# Antibody mutations at the interface with a DUF1876 domain-containing protein

The antibody covered a surface of neighbouring strands and an adjoining helical face on its target, a DUF1876 domain-containing protein from Actinomycetota. The threonine-rich strands lay mainly under the heavy chain, while the light chain met the charged side chains of the helical face.

Target sequence: MTHTWNVTVQLFDADDLVREGRLTTAHAVLTTSAGTTLEAHGEARRNPDDPPVPEIGEELATARALRDLADRLLAATSDDIAAFEHHPVHLDA

Starting antibody variable domains: VH: QVQLVQSGAEVKKPGASVKVSCKASGYTFTTYFIHWVRQAPGQGLEWMGYIFPEQGYTKYNEKFRGKATMTSDTSASTAYMELSSLRSDDTAVYYCARASRSSNALGYWGQGTTVTVSS VL: DIVMTQSPSTLSASVGDRVTITCKASQDIRKYLAWYQQKPGKAPKLLISDASTLESGVPSRFSGSGSGTEFTLTISSLQPDDFATYFCQQRLFQPWTFGQGTKLEIK

A model of the two together, with the target as the first chain:
């Protein structure tokens, strides 16, 4: 029997934050086959002297959001982590 | 621009129920969790649980299981929390809240709804 | 449940002072600690997420540090607007518990 989990990642780029440079944020939501949902976030800040390559910020923010999500899965109660299996995580980005 | 606007104050008798609303605007309602937090008079804050509106998934702090029921109406961009079998120690301000854009910390809060339970 | 213990419970200080508020977790919560400010009759306001990340629009005199079980909120030079109650919250292990609060008062 195959179980599918879904991760949706929303990306937001903003130039007008308090600190100089561009801030990319990622909002991730995991939905497990058991119906458990988890929320996670990541961010990446581009310094003024970094190359202006938008995809680097998005990749880093997404990577950090996915790491945050992993931490939260490990921390979840036994009921929530009953679906914590060695199955591929399916990403919708 | 994100706003959470809650229903007005309520005065109830012991044994009654109350349903607090939290209307969201300025973002895609279905894609963020709505958390509920209570604050008894002169006291600290207690996380009560959350709802994920897209699926109606709820998770409760065990302390409030059976006391609180969280629902949502996606067509109205509104989350609800119903408190049942009210007692005087349910008197509190109840907040709805949403995670900030960059973290799971609660960056957007409703103005609070005062529920007073008196005999 | 993870118990979050703040100290001190009440802190008296003057405008211009540097103050530090401590939050201790009953177990390792890594970086997953937030700080909130609350004024009477108002909803809490997020200041710092993930122990040290300053929320957009929050003055730079606020800073946070720590990881694991011990965390601090520092206000480098108090302003009149900073007299309020401060709460920490852990957001790793459910239920996501708050500290009991620290009331910062004018001396």
């Amino acid at each position: 029997m195959t179980h599918t989990w879904n991760v949706t990642v929303q990306l937001f780029d903003a130039d007008d934050l308090v600190r100089e440079g561009r801030l990319t944020t990622a909002h991730a939501v995991l939905t497990t086959s058991a119906g458990t949902t988890l929320e996670a976030h990541g961010e990446a800040r581009r310094n003024p002297d970094d190359p202006p390559v938008p995809e680097i910020g998005e990749e880093l923010a997404t990577a950090r959001a996915l790491r945050d999500l992993a931490d939260r899965l490990l921390a979840a109660t036994s009921d929530d982590i009953a679906a914590f299996e060695h199955h591929p995580v399916h990403l919708d980005a | 621009q994100v706003q959470l606007v809650q229903s007005g104050a309520e005065v109830k008798k012991p044994g009654a129920s109350v349903k607090v609303s939290c209307k969201a605007s300025g973002y895609t309602f279905t894609t963020y969790f709505i958390h509920w937090v209570r604050q008894a008079p002169g006291q600290g804050l207690e996380w009560m649980g959350y709802i994920f509106p897209e699926q109606g998934y709820t998770k409760y702090n065990e302390k409030f299981r059976g006391k609180a029921t969280m629902t949502s109406d996606t067509s109205a961009s509104t989350a609800y929390m119903e408190l049942s079998s009210l007692r005087s120690d349910d008197t509190a301000v109840y907040y709805c809240a949403r995670a900030s854009r960059s973290s799971n910390a609660l960056g957007y809060w409703g103005q609070g709804t005062t529920v007073t339970v008196s005999s | 449940d993870i118990v979050m213990t703040q100290s001190p419970s009440t802190l008296s200080a003057s405008v211009g002072d540097r103050v530090t508020i401590t939050c201790k977790a009953s177990q390792d919560i890594r970086k997953y600690l937030a700080w909130y400010q609350q004024k009477p009759g108002k909803a809490p306001k997020l200041l710092i997420s993930d122990a040290s990340t300053l929320e957009s629009g929050v003055p730079s005199r606020f800073s946070g540090s720590g990881s694991g079980t011990e965390f601090t909120l520092t206000i480098s030079s108090l302003q009149p607007d900073d007299f309020a109650t401060y709460f920490c919250q852990q957001r790793l292990f459910q239920p996501w518990t708050f500290g009991q609060g620290t009331k910062l008062e004018i001396k």

Residues were numbered sequentially along each chain shown, rather than by an antibody convention. All structures, and every rise, fall or lack of change in affinity, were estimated by computation and not measured. Each design was made from the best one so far, called the template, and compared with it.

## The third loops and the edge of the strands

The first design combined light-chain S56->E and L92->P. S56, in CDR-L2, had no lasting contact with the target, whereas L92, in CDR-L3, rested against target A75. Predicted affinity fell sharply, and the antibody could not be placed reliably. Proline may have distorted the loop while removing a hydrophobic contact, although its effect was not separated from that of the added glutamate.

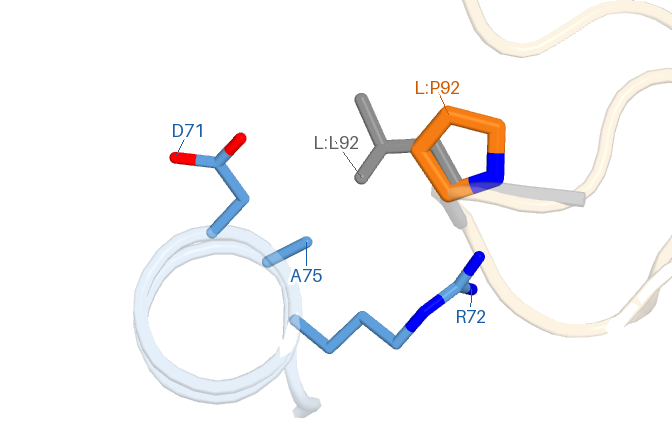
Light-chain L92->P is overlaid on the template's pose near target D71, R72 and A75, with the old side chain gray, the new one orange and target residues blue. Here and below, any dashes link polar atoms that lie close in one sampled model; the text goes by what most predictions agree on, which may be fewer bonds.

Heavy-chain S103->K altered a CDR-H3 serine joined to target H41 by a backbone hydrogen bond. The result was a large fall in predicted affinity, with no dependable model of the complex. A long, charged lysine probably fitted poorly where the loop approached the strand so closely.

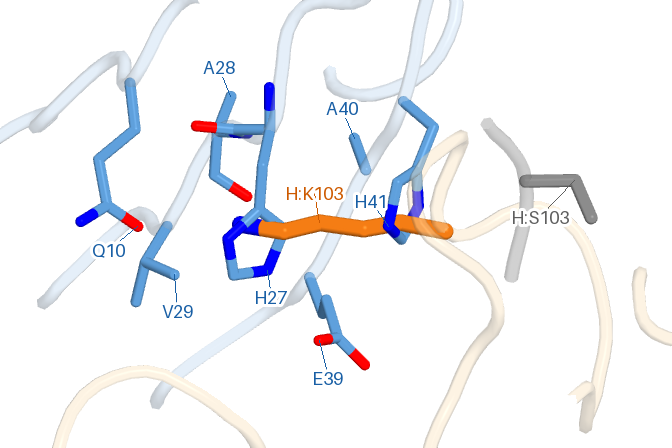
Heavy-chain S103->K is superimposed on the template's pose beside target H27, V29, E39 and H41.

In CDR-H2, heavy-chain Q55->N shortened a side chain that lay against target T31 and hydrogen-bonded to it. Predicted affinity rose. The asparagine bonded to target T37 instead, and heavy-chain N104 gained packing against target E39. The same amide on a shorter, less flexible stem apparently suited this edge of the strands better. This design became the template.

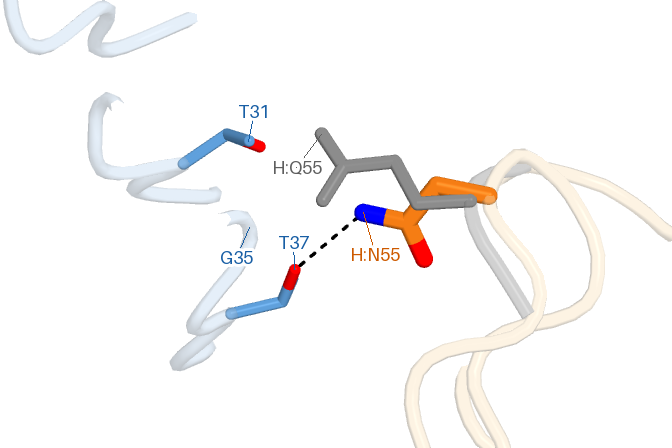
Heavy-chain Q55->N is shown with target T31, G35 and T37.

## The central strands and the helical flank

Heavy-chain T31->Y and N104->Y were introduced together. The CDR-H1 threonine only grazed target Q10, H27 and V29. N104, in CDR-H3, hydrogen-bonded to target H41 and the backbone of target E39, and fitted against both residues and target R72. Predicted affinity fell steeply, leaving the binding orientation uncertain. Replacing a closely surrounded amide with a bulky ring was the likelier cause, but either tyrosine could have contributed.

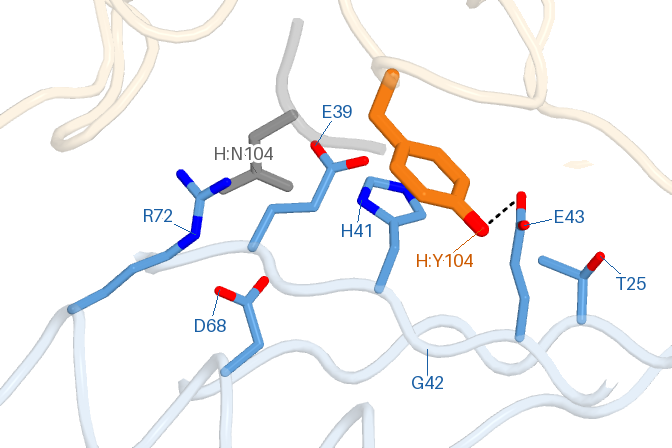
Heavy-chain N104->Y appears among target E39, H41, D68 and R72.

Another design enlarged CDR-H3 through heavy-chain A99->Y and S102->M. The alanine had been in marginal contact with target E39 and H41, and the serine lay against target E43. Predicted affinity fell. The tyrosine now packed against target E39 and the methionine against target L23. Heavy-chain H35 gained a hydrogen bond to target E39, but heavy-chain N104 lost its hold on that residue and its side-chain bond to target H41. Light-chain R91 also came near the similarly charged target R72. The new contacts seemingly displaced more useful ones.

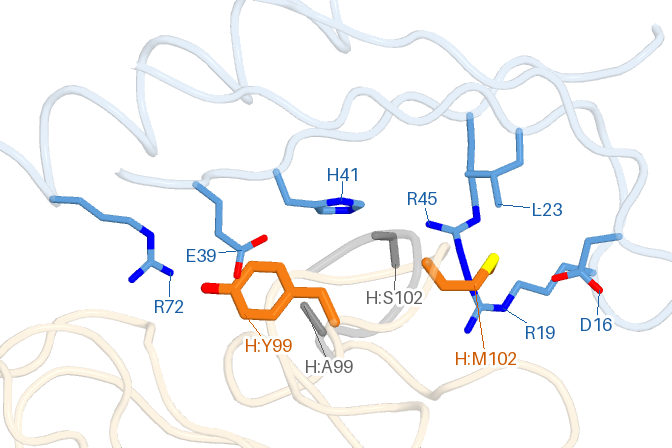
Heavy-chain A99->Y and S102->M are drawn with target L23, E39, H41 and R72.

Heavy-chain F33->K was paired with light-chain R30->H. The CDR-H1 phenylalanine covered target T37, L38 and E39, while the CDR-L1 arginine formed a salt bridge with target D71. A large drop in predicted affinity followed, and no trustworthy arrangement emerged. Losing the aromatic surface and exchanging arginine for a mostly neutral histidine were both plausible causes.

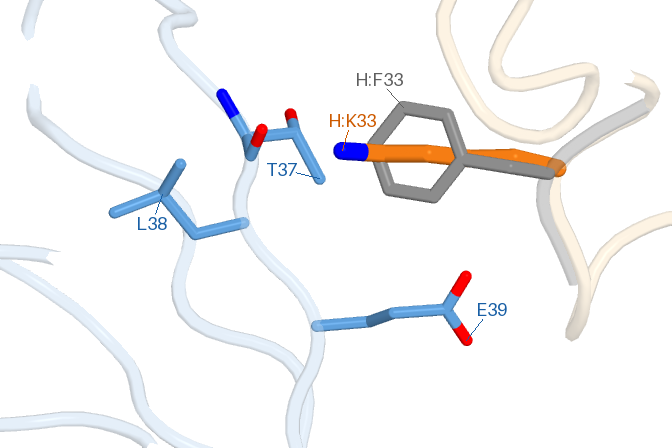
Heavy-chain F33->K is laid onto the template's pose next to target T37, L38 and E39.

Heavy-chain R101->L was combined with light-chain R30->K. The former arginine, in CDR-H3, leaned on target F12, and the latter paired with target D71. This design rose in predicted affinity. Lysine preserved the salt bridge, while leucine only brushed target T25 and H41. These contacts did not explain the gain, and neither mutation could be credited alone. Both joined heavy-chain N55 in the new template.

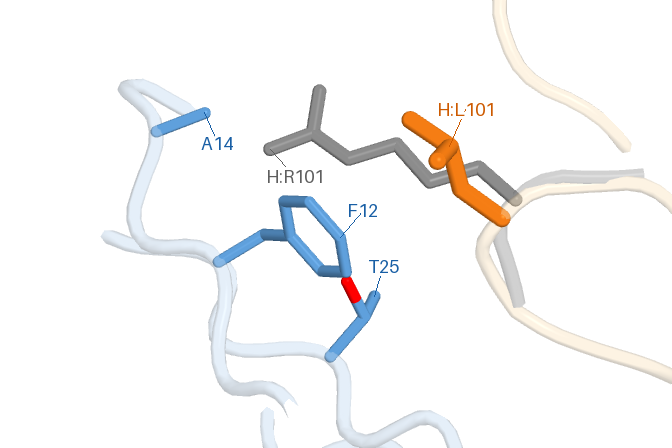
Heavy-chain R101->L is shown beside target F12, A14 and T25.

## The rim of the site and its aromatic contacts

Light-chain F93->Y added a hydroxyl to a CDR-L3 ring resting on target A75. Predicted affinity was essentially unchanged, and the template was retained. Tyrosine kept the packing and hydrogen-bonded to target H90, a bond that perhaps only repaid the cost of displacing water.

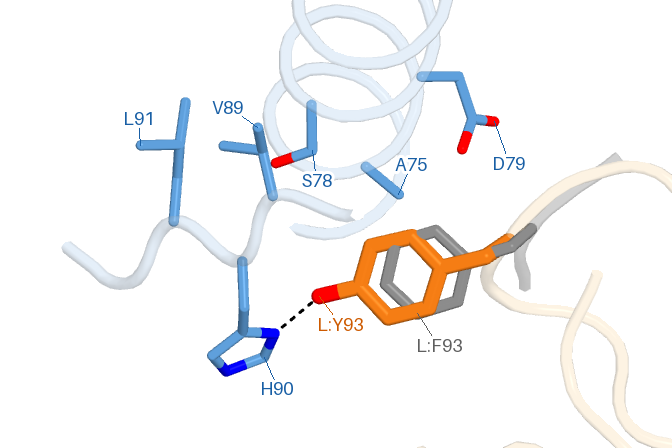
Light-chain F93->Y appears with target A75, S78, D79 and H90.

Heavy-chain Y57->V and N104->G reduced side chains in separate loops. Y57, in CDR-H2, lay across target T36 and T37, and N104 engaged target E39, H41 and R72. Predicted affinity fell. Valine scarcely reached target G35 and T37, and glycine kept only a backbone hydrogen bond to target H41. Hydrogen bonds involving backbone atoms appeared between heavy-chain F33 and target E39 and between heavy-chain Y50 and target T37, but apparently did not offset the losses. Light-chain R91 again approached target R72.

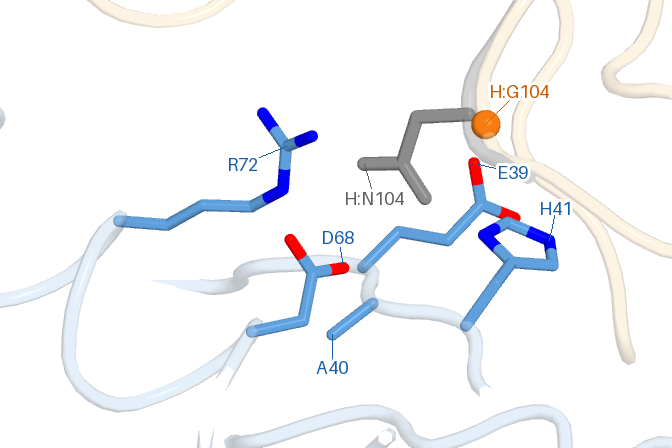
Heavy-chain N104->G is drawn among target E39, A40, H41, D68 and R72.

Heavy-chain N55->Y replaced the amide that hydrogen-bonded to target T37. The mutation lowered predicted affinity. Tyrosine lay against target T31 without that bond, and light-chain Q94 lost its backbone hydrogen bond to target D79. Since both glutamine and tyrosine contacted target T31 and fared worse than asparagine, this position seemed to favor a short polar group directed at target T37.

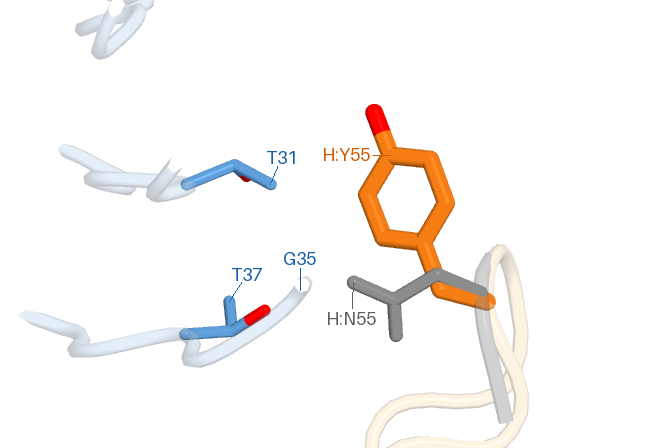
Heavy-chain N55->Y is shown near target T31, G35 and T37.

Heavy-chain Y57->V was also made alone, removing the ring from target T36 and T37. Predicted affinity fell here too. Valine merely skimmed target G35 and T37, although heavy-chain Y50 bonded to the backbone of target T37 and light-chain L92 reached target D71. The small branched side chain probably covered too little of the strand. Because this mutation was harmful by itself, the cost of heavy-chain N104->G in the earlier pair remained unresolved.

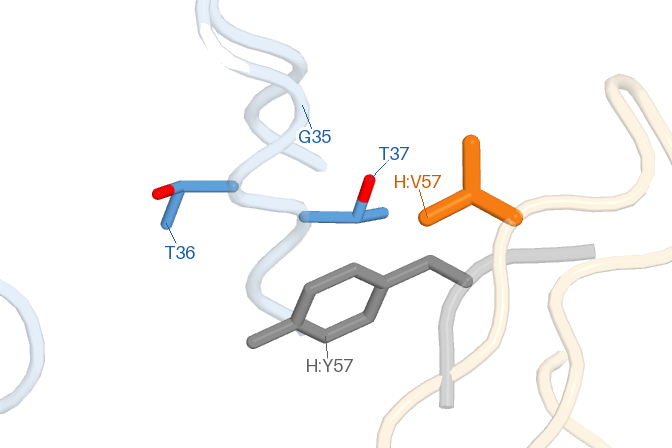
Heavy-chain Y57->V is drawn against target G35, T36 and T37.

The next design joined heavy-chain Y57->V, over target T36 and T37, to light-chain Y32->A. This CDR-L1 tyrosine hydrogen-bonded to target D68 and D71 and packed against them and target R72. Predicted affinity fell far below that of the template. Alanine made no persistent contact, and valine rested on target G35. Heavy-chain F33 and Y50 gained the bonds to target E39 and T37 seen earlier, while heavy-chain N104 shifted its packing from target E39 to A40. As the valine alone had cost less, the further loss pointed to light-chain Y32 as an anchor on the helical face.

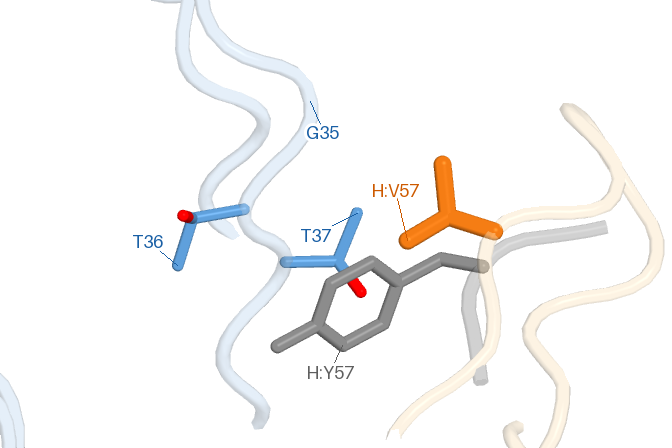
Heavy-chain Y57->V from the paired design appears with target G35, T36 and T37.

## The heavy-chain loops along the strands

Heavy-chain S103->Q placed a longer, neutral residue at the backbone hydrogen bond to target H41. Predicted affinity declined. Glutamine kept only slight contact with that histidine. Neighbouring heavy-chain N104 lost its contacts with target E39 and its backbone bond to target H41, gaining a bond to target D68, and light-chain R91 moved close to target R72. With both lysine and glutamine unfavorable, size seemed to matter here even without a charge.

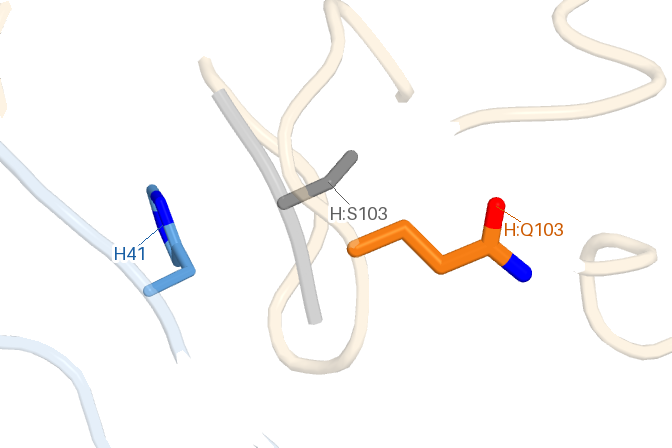
Heavy-chain S103->Q is shown beside target H41.

Heavy-chain Y57->F removed only the hydroxyl from the ring covering target T36 and T37. Predicted affinity held about level, so the template kept its tyrosine. Phenylalanine covered the same threonines. Together with the valine result, this suggested that the broad ring mattered and the hydroxyl added little.

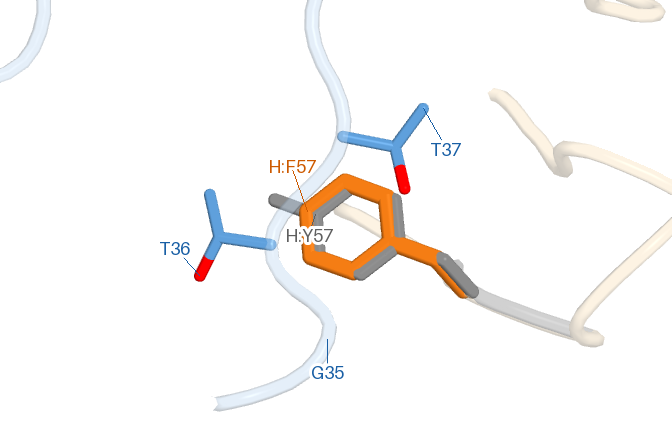
Heavy-chain Y57->F is drawn with target G35, T36 and T37.

Heavy-chain S102->P changed the CDR-H3 serine lying against target E43. There was a steep fall in predicted affinity. Proline met target T25 instead, and heavy-chain S100 and N104 lost their backbone hydrogen bonds to target H41. N104 also parted from target R72, which light-chain R91 now approached. Proline's restricted backbone probably reshaped the loop, spreading the damage beyond its own position.

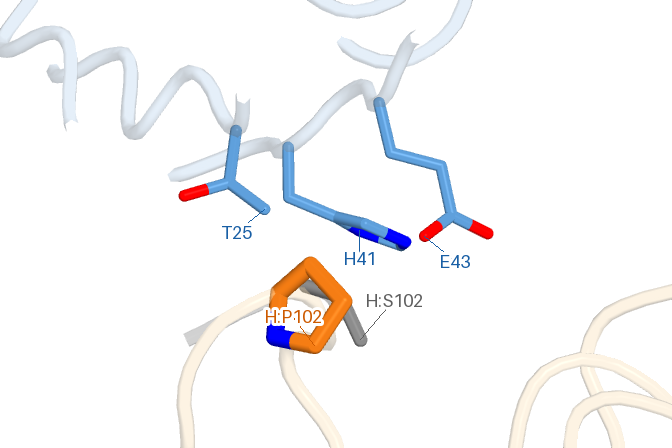
Heavy-chain S102->P appears near target T25, H41 and E43.

Heavy-chain F52->D and L101->D introduced acidic side chains. F52, in CDR-H2, sat on target V29 and T37, while L101 lightly touched target T25 and H41. Predicted affinity dropped greatly, and the complex could not be modelled with confidence. A carboxylate would be expected to suit the nonpolar surface of target V29 poorly, although the two mutations' effects could not be separated.

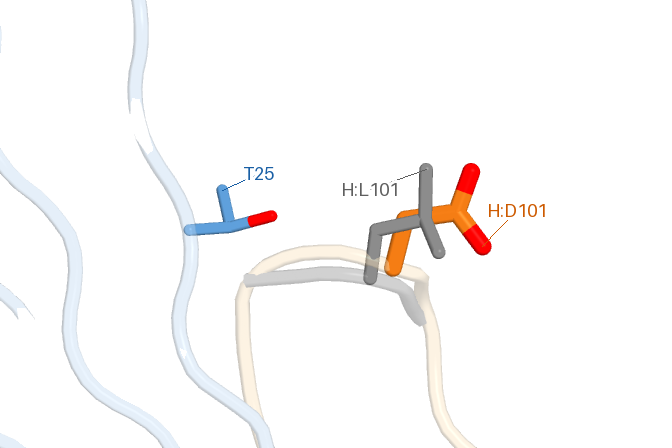
Heavy-chain L101->D is overlaid on the template's pose beside target T25.

Heavy-chain F52->Q exchanged the same ring over target V29 and T37 for a neutral amide, with no accompanying mutation. Predicted affinity fell sharply, again without a reliable placement. Even an uncharged polar replacement was thus poorly tolerated, suggesting that this patch needed hydrophobic cover.

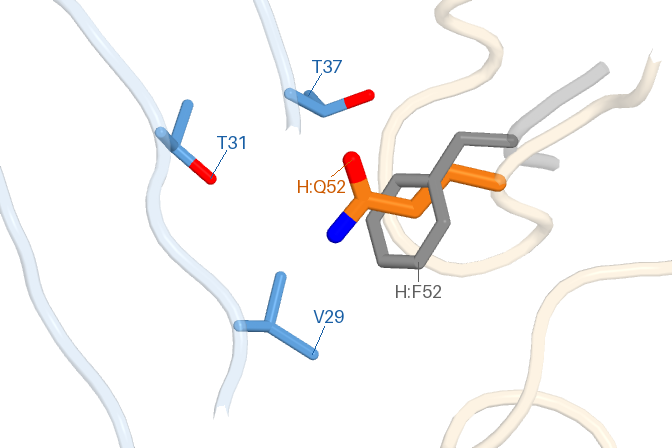
Heavy-chain F52->Q is shown with target V29, T31 and T37.

## The light chain on the helical face

Light-chain R91->N replaced a CDR-L3 arginine linked to target R72 by a backbone hydrogen bond. Predicted affinity rose, and the mutation was kept. Asparagine preserved that link and added a side-chain hydrogen bond to target R72, against which light-chain L92 now also packed. Several earlier designs had brought the two arginines close together, so the amide plausibly replaced a potential repulsion with a favorable polar contact.

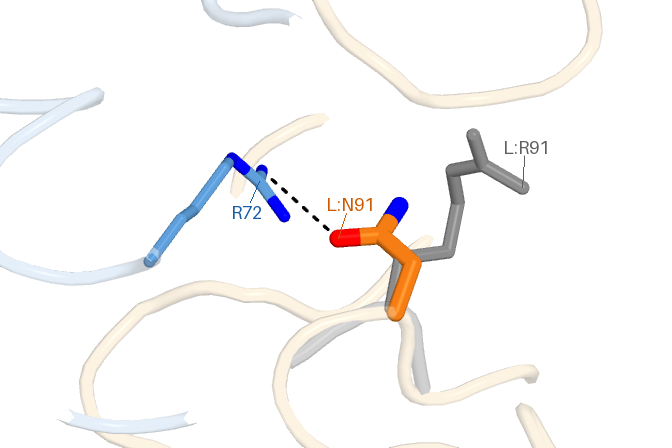
Light-chain R91->N is drawn next to target R72.

## The interface as a whole

The best design carried heavy-chain Q55->N and R101->L with light-chain R30->K and R91->N. Its predicted affinity was far above that of the starting antibody, and its interface was modelled with moderate confidence.

Its sequences were: VH: QVQLVQSGAEVKKPGASVKVSCKASGYTFTTYFIHWVRQAPGQGLEWMGYIFPENGYTKYNEKFRGKATMTSDTSASTAYMELSSLRSDDTAVYYCARASLSSNALGYWGQGTTVTVSS VL: DIVMTQSPSTLSASVGDRVTITCKASQDIKKYLAWYQQKPGKAPKLLISDASTLESGVPSRFSGSGSGTEFTLTISSLQPDDFATYFCQQNLFQPWTFGQGTKLEIK

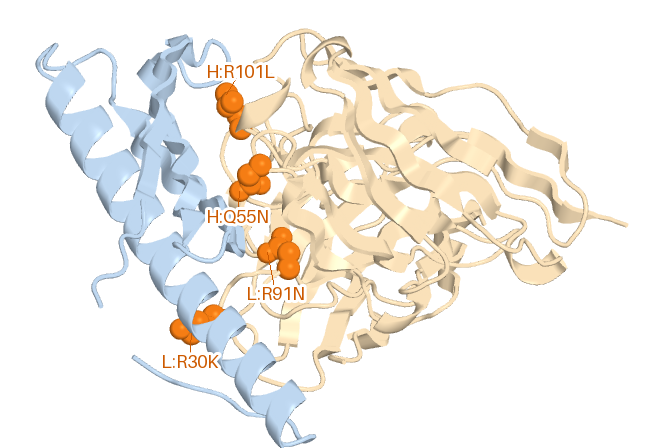
The whole final complex is shown with the target pale blue, the antibody pale orange and the side chains that differ from the start as orange spheres.

On the target's strands, the predictions favored aromatic cover from heavy-chain F52 and from tyrosine or phenylalanine at heavy-chain position 57, with a short amide at position 55 bonding to target T37. Heavy-chain F33 probably belonged to this group, although it was never changed alone. Along target H41, they favored small serines at heavy-chain positions 102 and 103, in a loop that preserved the backbone bonds and held N104 against target E39. Leucine was accommodated at heavy-chain position 101, but its own contribution was unknown.

On the helical face, the predictions favored light-chain Y32 against target D68 and D71, a positive residue at light-chain position 30 beside target D71, and a neutral amide at light-chain position 91 facing target R72, with light-chain L92 and an aromatic neighbour covering target A75. They argued against proline at the tested positions in the third loops, polar or small replacements for the contacting rings, and larger CDR-H3 residues that disturbed the existing hydrogen bonds to the target's strand.